# Antibody mutations against an ATP-cone domain-containing protein

The target was an ATP-cone domain-containing protein from the Patescibacteria group: MYKVEKKDGTLEDFDRGKIINGAARAGASPEEAEKIADAIETWLPTAAKDNVVNSMVIRTKGLEVFRSLNPEAAAKFESYKKPEA

The starting antibody Fv, numbered sequentially along each chain, was: VH: DVQLQESGPSLVKPSQTLSLTCSVTGDSISKDAWSWIRKFPGNRLEYMGYVNKEDYKRYNPSLKSRISITRDTSKNQYYLDLNSVTTEDTATYYCANFKLDYWGQGTLVTVSA VL: DIVLTQSPATLSVTPGNSVSLSCRASQSIDKFLHWYQQKSHESPRLLIKYADELESGIPSRFSGSGSGTDFTLSINSVETEDFGMYFCQQNYVRPLTFGGGTKLEIK

Predicted starting complex, target first:
Amino acid sequence: MYKVEKKDGTLEDFDRGKIINGAARAGASPEEAEKIADAIETWLPTAAKDNVVNSMVIRTKGLEVFRSLNPEAAAKFESYKKPEA
Amino acid sequence: DVQLQESGPSLVKPSQTLSLTCSVTGDSISKDAWSWIRKFPGNRLEYMGYVNKEDYKRYNPSLKSRISITRDTSKNQYYLDLNSVTTEDTATYYCANFKLDYWGQGTLVTVSA
Amino acid sequence: DIVLTQSPATLSVTPGNSVSLSCRASQSIDKFLHWYQQKSHESPRLLIKYADELESGIPSRFSGSGSGTDFTLSINSVETEDFGMYFCQQNYVRPLTFGGGTKLEIK
Repeated sequence: MYKVEKKDGTLEDFDRGKIINGAARAGASPEEAEKIADAIETWLPTAAKDNVVNSMVIRTKGLEVFRSLNPEAAAKFESYKKPEA
Repeated sequence: DVQLQESGPSLVKPSQTLSLTCSVTGDSISKDAWSWIRKFPGNRLEYMGYVNKEDYKRYNPSLKSRISITRDTSKNQYYLDLNSVTTEDTATYYCANFKLDYWGQGTLVTVSA
Repeated sequence: DIVLTQSPATLSVTPGNSVSLSCRASQSIDKFLHWYQQKSHESPRLLIKYADELESGIPSRFSGSGSGTDFTLSINSVETEDFGMYFCQQNYVRPLTFGGGTKLEIK
């Protein structure tokens, strides 16, 4: 349904599993990771145009939610900034 | 570094198609996405659209039925076609990369009878 | 579409003084706001990305701040080469949009 516009202009299908896995790698609990993914999915309609959302906007929203749930894990996740172009 | 250069006619008559070429040097266009932007008299800038490395095109809805962005990787060029132009399409046209950190010099196109 | 409103439209300044240019978004765009400079007969030049990240090669007298809807470009001790147009641009949601510009001119 939703597509993600990457930093190089390519489009990928939205995948909540990627959000869950990324949060878990940074130290989020399974419950926290699910809450982050849920918040992003609920928010997507407000940020999308023609069902496409900017990947960096998704990352920023995810970090906002992550910080509210687990500041230490969010800081660890944030230490891995966007890839070098 | 990447360099971009616009070329094409400076004068187009109303109802015709405005066709511009962007020539890219310093890297292959197949590796990135490429944009067109225009600046109207009075300094208003408008993002027109892009073509990406998978040949996907995304256009500003204000131009959707009139705009086409295409590319030719063998010539390392990409193109703008804007059909059914009016005097309100008079602008300086720029090509740029997807991130908008490399721009061409711009080319003024006047639409006049 | 997201409307970016820049003010003032024209800002006259004596070189050596500092100025601030405003950009306001019609909805929250977080920090997805970039600043460009365009001098006469030149293409736009990226100055600031993501509201406050200085682009490589841009003098440190330029800085940006803001988040959400209100953004500021600051130029400390304006130099004669700084005169020209300044545009803000959002890349939060498509279509990408630009502000109407602020002309920085010599007083």

All structures and binding effects described here were computed, and none was measured.

Variant 1. The sequence containing light-chain Asp30Ser and Asp52Thr was predicted to bind more tightly than the starting design. Position 30, in CDR-L1, only grazed target Thr60 as either residue, and position 52, in CDR-L2, made no lasting contact before or after. Both mutations removed a negative charge, but the contacts did not explain the gain, and neither could be credited alone. This variant became the template, the best design so far and the base for further mutations.

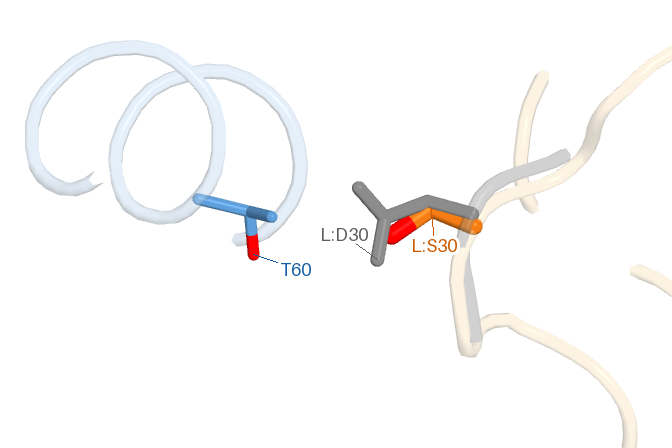
Light-chain Asp30Ser is shown near target Thr60, with the old side chain in gray, the new one in orange and the target in blue. In every panel, a dashed line is a polar contact in that particular model; some don't hold up in repeat predictions, and the text doesn't count them.

Variant 2. For heavy-chain Glu54Lys, the predicted binding outlook was positive. This CDR-H2 residue rested against target Thr10 as both glutamate and lysine, so the main difference was the reversed charge. The neighboring heavy-chain Lys53 formed a salt bridge with target Asp8, and a positive side chain may have suited this acidic spot better, although no new salt bridge appeared. Lys54 joined the template.

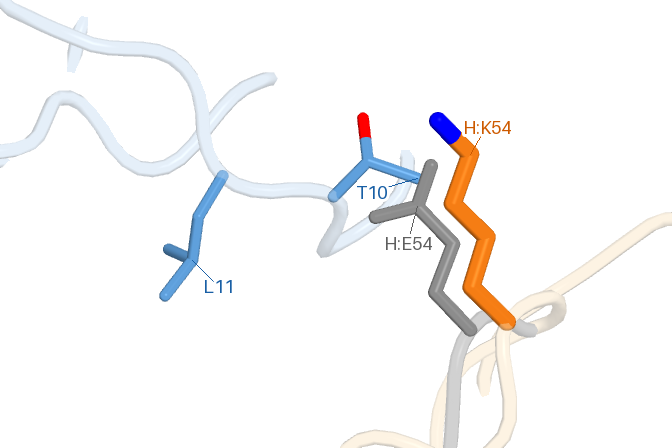
Heavy-chain Glu54Lys is shown with target Thr10 and Leu11.

Variant 3. Judged against the template, heavy-chain Asn52Tyr with light-chain Pro95Gln greatly diminished predicted binding, and the complex could not be modelled reliably. Asn52, in CDR-H2, had lain against target Gly9 and hydrogen-bonded to its backbone. Glycine allows a close approach, which might leave little room for a tyrosine ring. Pro95 had no lasting contact, but proline can set the shape of CDR-L3, so either mutation could have been responsible. Neither was kept.

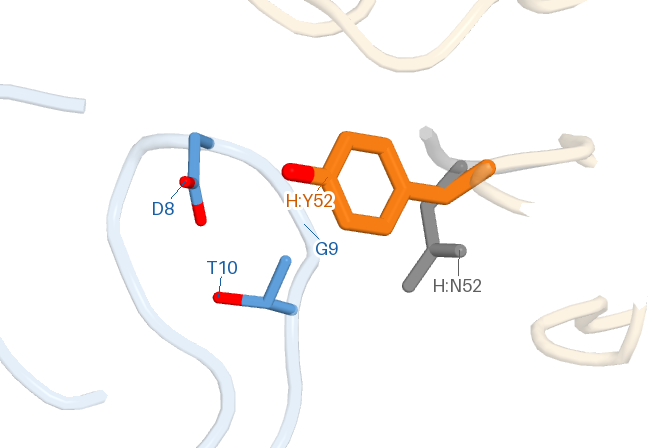
Heavy-chain Asn52Tyr is overlaid on the template's pose beside target Asp8, Gly9 and Thr10.

Variant 4. Heavy-chain Lys57Gln, Lys99Asn and Asp101Glu together placed above the template in predicted binding. In CDR-H3, Lys99 had only brushed target Lys7, whereas Asn99 hydrogen-bonded to its backbone. A short, neutral amide can make such a bond without bringing like charges together, which offered a plausible reason for the gain. Positions 57 and 101 had no stable contact in either form, but indirect effects from them could not be excluded. All three mutations were carried forward.

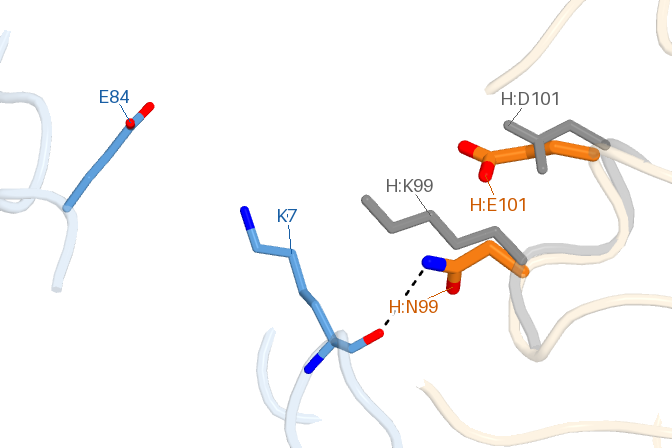
Heavy-chain Lys99Asn and Asp101Glu are shown with target Lys7 and Glu84.

Variant 5. With light-chain Phe32Asn, the antibody was predicted to bind far more loosely. The CDR-L1 phenylalanine had covered target Met56, Val57 and Thr60, a largely nonpolar patch on a helix. With asparagine, the antibody adopted a different pose, in which Asn32 hydrogen-bonded to target Asp15. Because this mutation came alone, it was direct evidence that position 32 mattered, probably because the ring helped anchor the original pose. The template kept Phe32.

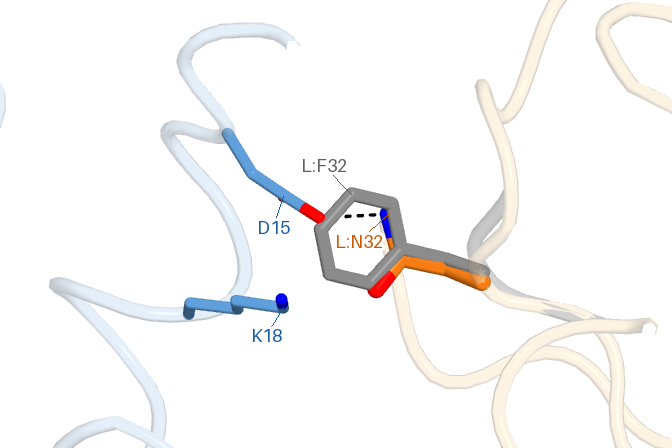
Light-chain Phe32Asn is shown near target Asp15 and Lys18, with the template laid onto the variant's pose.

Variant 6. The computed outlook for light-chain Asn91Ile was about neutral. This CDR-L3 residue hydrogen-bonded to target Asn54 through its own backbone, and isoleucine preserved that bond. Main-chain atoms remain when a side chain is swapped, which probably explained why such a large change in polarity was tolerated. With no clear gain, Asn91 stayed.

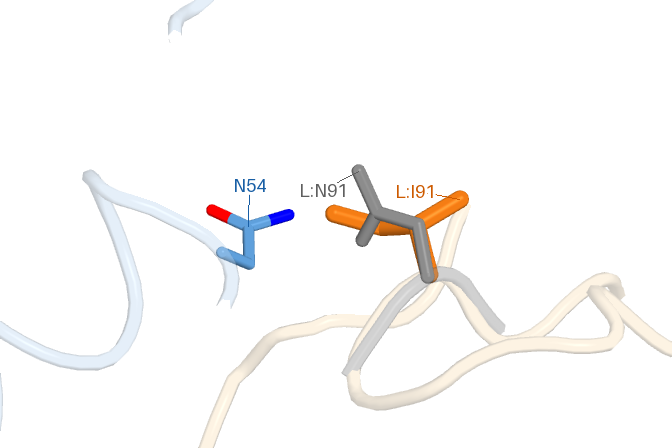
Light-chain Asn91Ile is shown with target Asn54.

Variant 7. Relative to the template, heavy-chain Asn99Glu and light-chain Tyr92Val gave much weaker predicted binding. Glu99 lost the hydrogen bond to the backbone of target Lys7 and merely grazed that residue, despite their opposite charges. In CDR-L3, Tyr92 had spanned target Ala47 and Val57, while the shorter valine reached only Val57. Light-chain Asn91 also lost its bond to target Asn54, and light-chain Arg94 its packing against target Glu5, suggesting that the loop sat less snugly. The blame could not be divided, and both mutations were dropped.

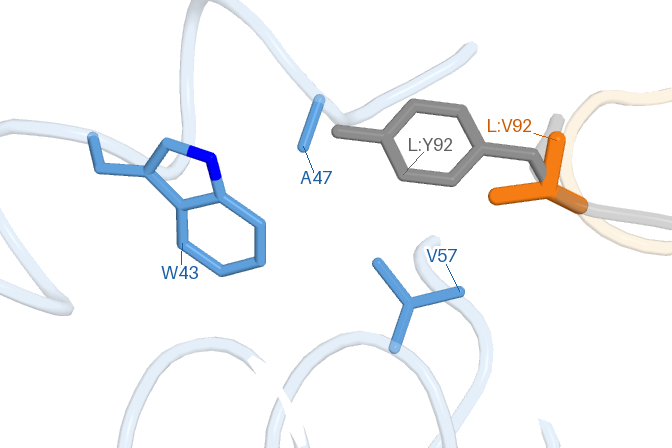
Light-chain Tyr92Val is shown with target Trp43, Ala47 and Val57.

Variant 8. Heavy-chain Tyr50Gly and Tyr56Arg, combined with light-chain Tyr92Ser, fell far below the template in predicted binding. In CDR-H2, Tyr50 had hydrogen-bonded to target Glu5 and lain against Glu5 and Gly9, while Tyr56 had rested on target Leu11. Neither replacement held a contact, and Ser92 scarcely reached target Val57. Heavy-chain Arg58 also lost its hydrogen bond to the backbone of target Lys49 and its contact with target Val52, and heavy-chain Phe98 came away from target Asp8. Added packing by heavy-chain residues 52 to 54 around target Asp8 and Thr10 apparently could not make up for the missing rings. The template was unchanged.

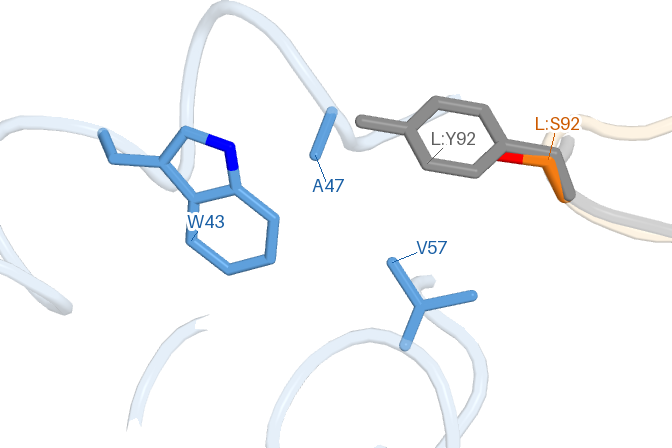
Light-chain Tyr92Ser is shown with target Trp43, Ala47 and Val57.

Variant 9. The sequence carrying heavy-chain Asn52Ser and light-chain Phe32Asn and Arg94Thr was expected to bind much more loosely, and it yielded no trustworthy pose. Phe32Asn had already been damaging alone, so this result said little about its companions. Threonine could not reproduce the salt bridge from Arg94 to target Glu5, and serine might have been too short to reach the backbone of target Gly9. None of these mutations was retained.

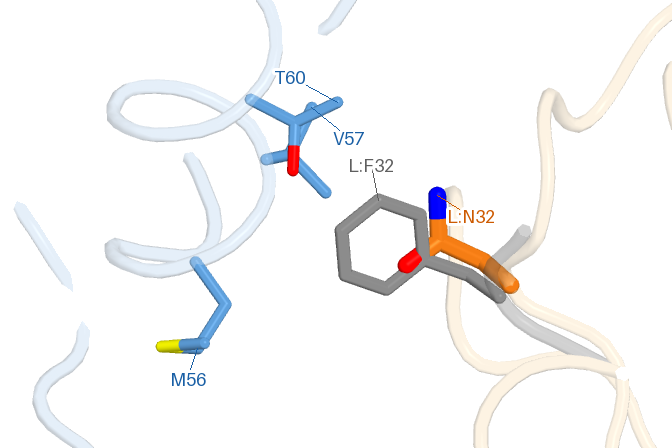
Light-chain Phe32Asn is overlaid on the template's pose beside target Met56, Val57 and Thr60.

Variant 10. For heavy-chain Tyr50Asp with light-chain Ser30Pro and Tyr92Thr, the predicted outlook was strongly negative. No dependable pose emerged, so any explanation rested on the template's contacts. Aspartate would have put a negative charge near target Glu5, where Tyr50 had made a hydrogen bond. Threonine lacked the reach of Tyr92 across target Ala47 and Val57, and proline might have distorted CDR-L1 close to Phe32. The variant was set aside.

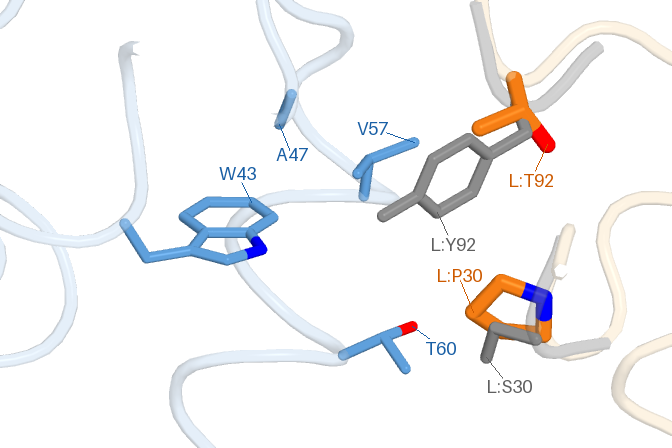
Light-chain Tyr92Thr and Ser30Pro are shown with target Trp43, Ala47, Val57 and Thr60.

Variant 11. Compared with the template, heavy-chain Asn52Tyr with light-chain Tyr92Leu and Val93Asn sharply reduced predicted binding, leaving the antibody's placement uncertain. Tyrosine again replaced the small amide that bonded to target Gly9, this time with light-chain Pro95 intact, which added to the suspicion about heavy-chain position 52. However, leucine also removed the ring at position 92, and Val93 had lightly touched target Ala47, Ala48 and Lys49. No single cause could be assigned, and the template stood.

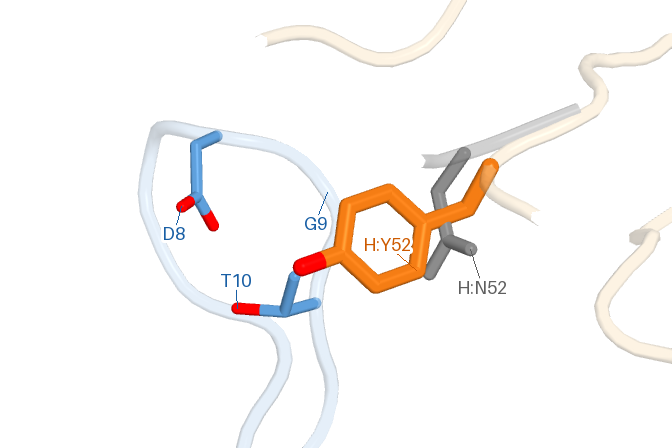
Heavy-chain Asn52Tyr is superimposed on the template's pose near target Asp8, Gly9 and Thr10.

Variant 12. Heavy-chain Asn52Val and Lys53Arg placed far below the template in computed binding, with no convincing model of the complex. Valine has no side-chain group that could hydrogen-bond to the backbone of target Gly9. Arginine kept the charge that Lys53 had paired with target Asp8, though its broader tip might have fitted poorly beside target Thr10. Losing the asparagine seemed the likelier cause, but the two were not tested separately. Both were discarded.

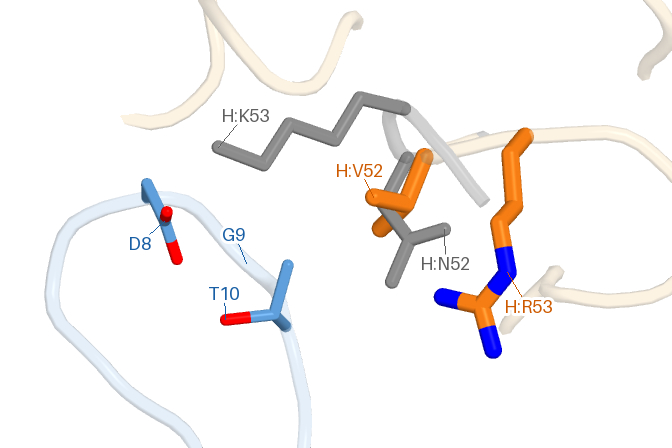
Heavy-chain Lys53Arg and Asn52Val are overlaid on the template's pose beside target Asp8, Gly9 and Thr10.

Variant 13. With heavy-chain Tyr50Leu and light-chain Asn91Thr, predicted binding was far looser. Leucine, lacking tyrosine's hydroxyl and flat ring, only skimmed target Glu5. Thr91 made glancing contact with target Asn54 and Val57 and lost the backbone hydrogen bond. Heavy-chain Asn99 also lost its bond to target Lys7, and light-chain Arg94 no longer lay against target Glu5. Since position 91 had tolerated isoleucine, a shift caused by removing Tyr50 was plausible, though unproven. The template stayed as it was.

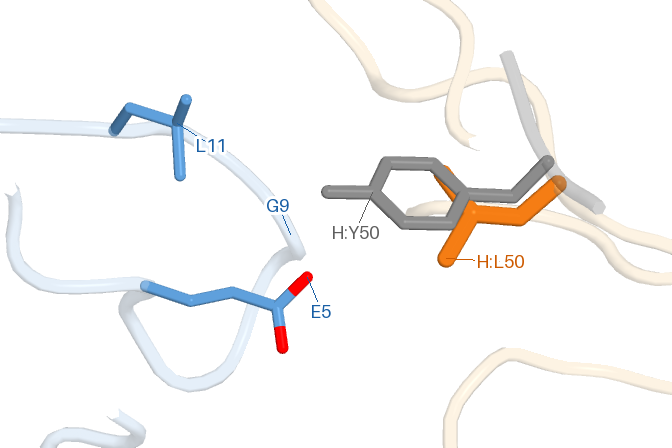
Heavy-chain Tyr50Leu is shown with target Glu5, Gly9 and Leu11.

Variant 14. Light-chain Phe32Glu and Tyr92Asp had a strongly unfavorable predicted outlook, and no pose could be assigned with confidence. The two rings had shared target Val57, with Phe32 extending to Met56 and Thr60, and Tyr92 to Ala47. Carboxylates are costly to bury away from water and would probably have been poor partners for this mostly nonpolar surface. Both rings were kept.

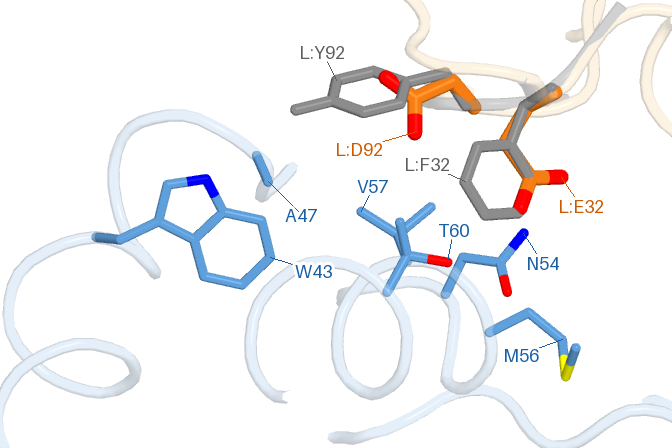
Light-chain Phe32Glu and Tyr92Asp are overlaid on the template's pose with target Trp43, Ala47, Asn54, Met56, Val57 and Thr60.

Variant 15. Set against the template, heavy-chain Asn99Tyr with light-chain Phe32Trp greatly weakened predicted binding and gave no reliable pose. Tryptophan remained aromatic, but its larger ring might not have fitted against target Met56, Val57 and Thr60. Tyrosine replaced the compact amide that had reached the backbone of target Lys7. Crowding at either site was a reasonable guess, and neither mutation was adopted.

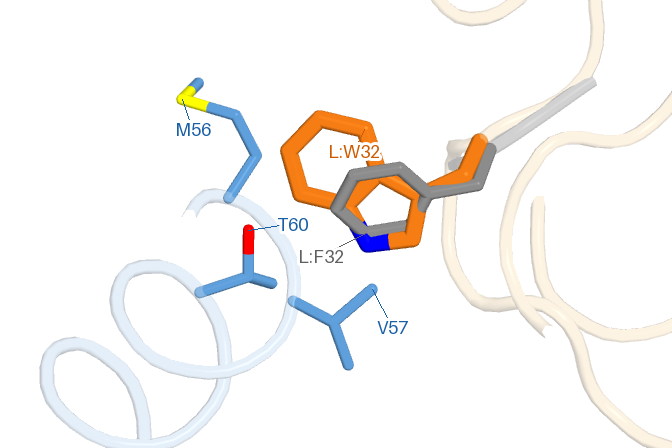
Light-chain Phe32Trp is overlaid on the template's pose beside target Met56, Val57 and Thr60.

Variant 16. Light-chain Lys31Gln came out about level with the template in predicted binding. This CDR-L1 lysine had only brushed target Thr60, and glutamine made no lasting contact. Unlike its neighbor Phe32, it appeared to contribute little to the interface. The template retained Lys31.

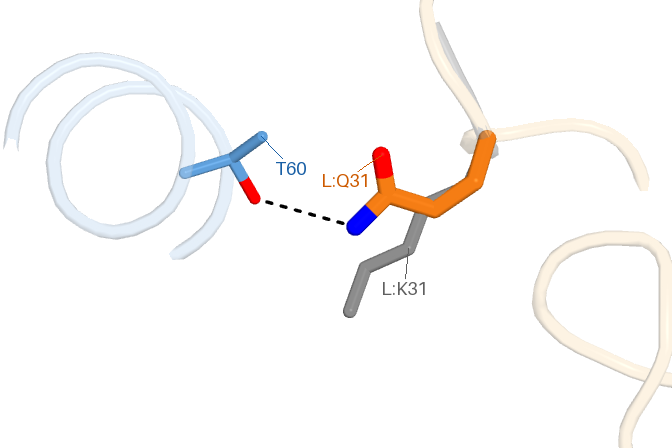
Light-chain Lys31Gln is shown near target Thr60.

The best design overall was variant 4, which had a confidently modelled interface and was predicted to bind far better than the starting design. It carried light-chain Asp30Ser and Asp52Thr and heavy-chain Glu54Lys, Lys57Gln, Lys99Asn and Asp101Glu.

Its sequence was: VH: DVQLQESGPSLVKPSQTLSLTCSVTGDSISKDAWSWIRKFPGNRLEYMGYVNKKDYQRYNPSLKSRISITRDTSKNQYYLDLNSVTTEDTATYYCANFNLEYWGQGTLVTVSA VL: DIVLTQSPATLSVTPGNSVSLSCRASQSISKFLHWYQQKSHESPRLLIKYATELESGIPSRFSGSGSGTDFTLSINSVETEDFGMYFCQQNYVRPLTFGGGTKLEIK

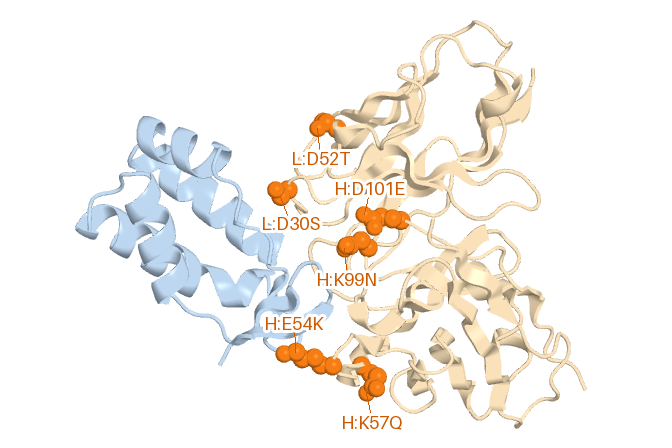
The whole final complex is shown with the target in pale blue, the antibody in pale orange and the side chains that differ from the start as orange spheres.

Against the target's helical patch of Ala47, Met56, Val57 and Thr60, the predictions favored aromatic side chains at light-chain Phe32 and Tyr92. Along target residues 5 to 11, they favored a mix of rings and precise polar contacts. Heavy-chain Tyr50, Tyr56 and Phe98 supplied the rings, and the small amides of heavy-chain Asn52 and Asn99 bonded to the target's backbone. Positive side chains met the target's acids, with heavy-chain Arg58 and light-chain Arg94 at Glu5 and heavy-chain Lys53 at Asp8. Lysine was also preferred to glutamate at heavy-chain position 54.

Light-chain positions 31 and 91 each tolerated a substitution, the latter with its backbone bond to target Asn54 intact. Among the damaging mutations, only light-chain Phe32Asn was tested alone, so the other cautions rested on combinations. With that limit, the predictions favored keeping the interface rings at their existing size, preserving both heavy-chain asparagines, and avoiding acidic side chains near target Glu5, Asp8 or the nonpolar helical patch.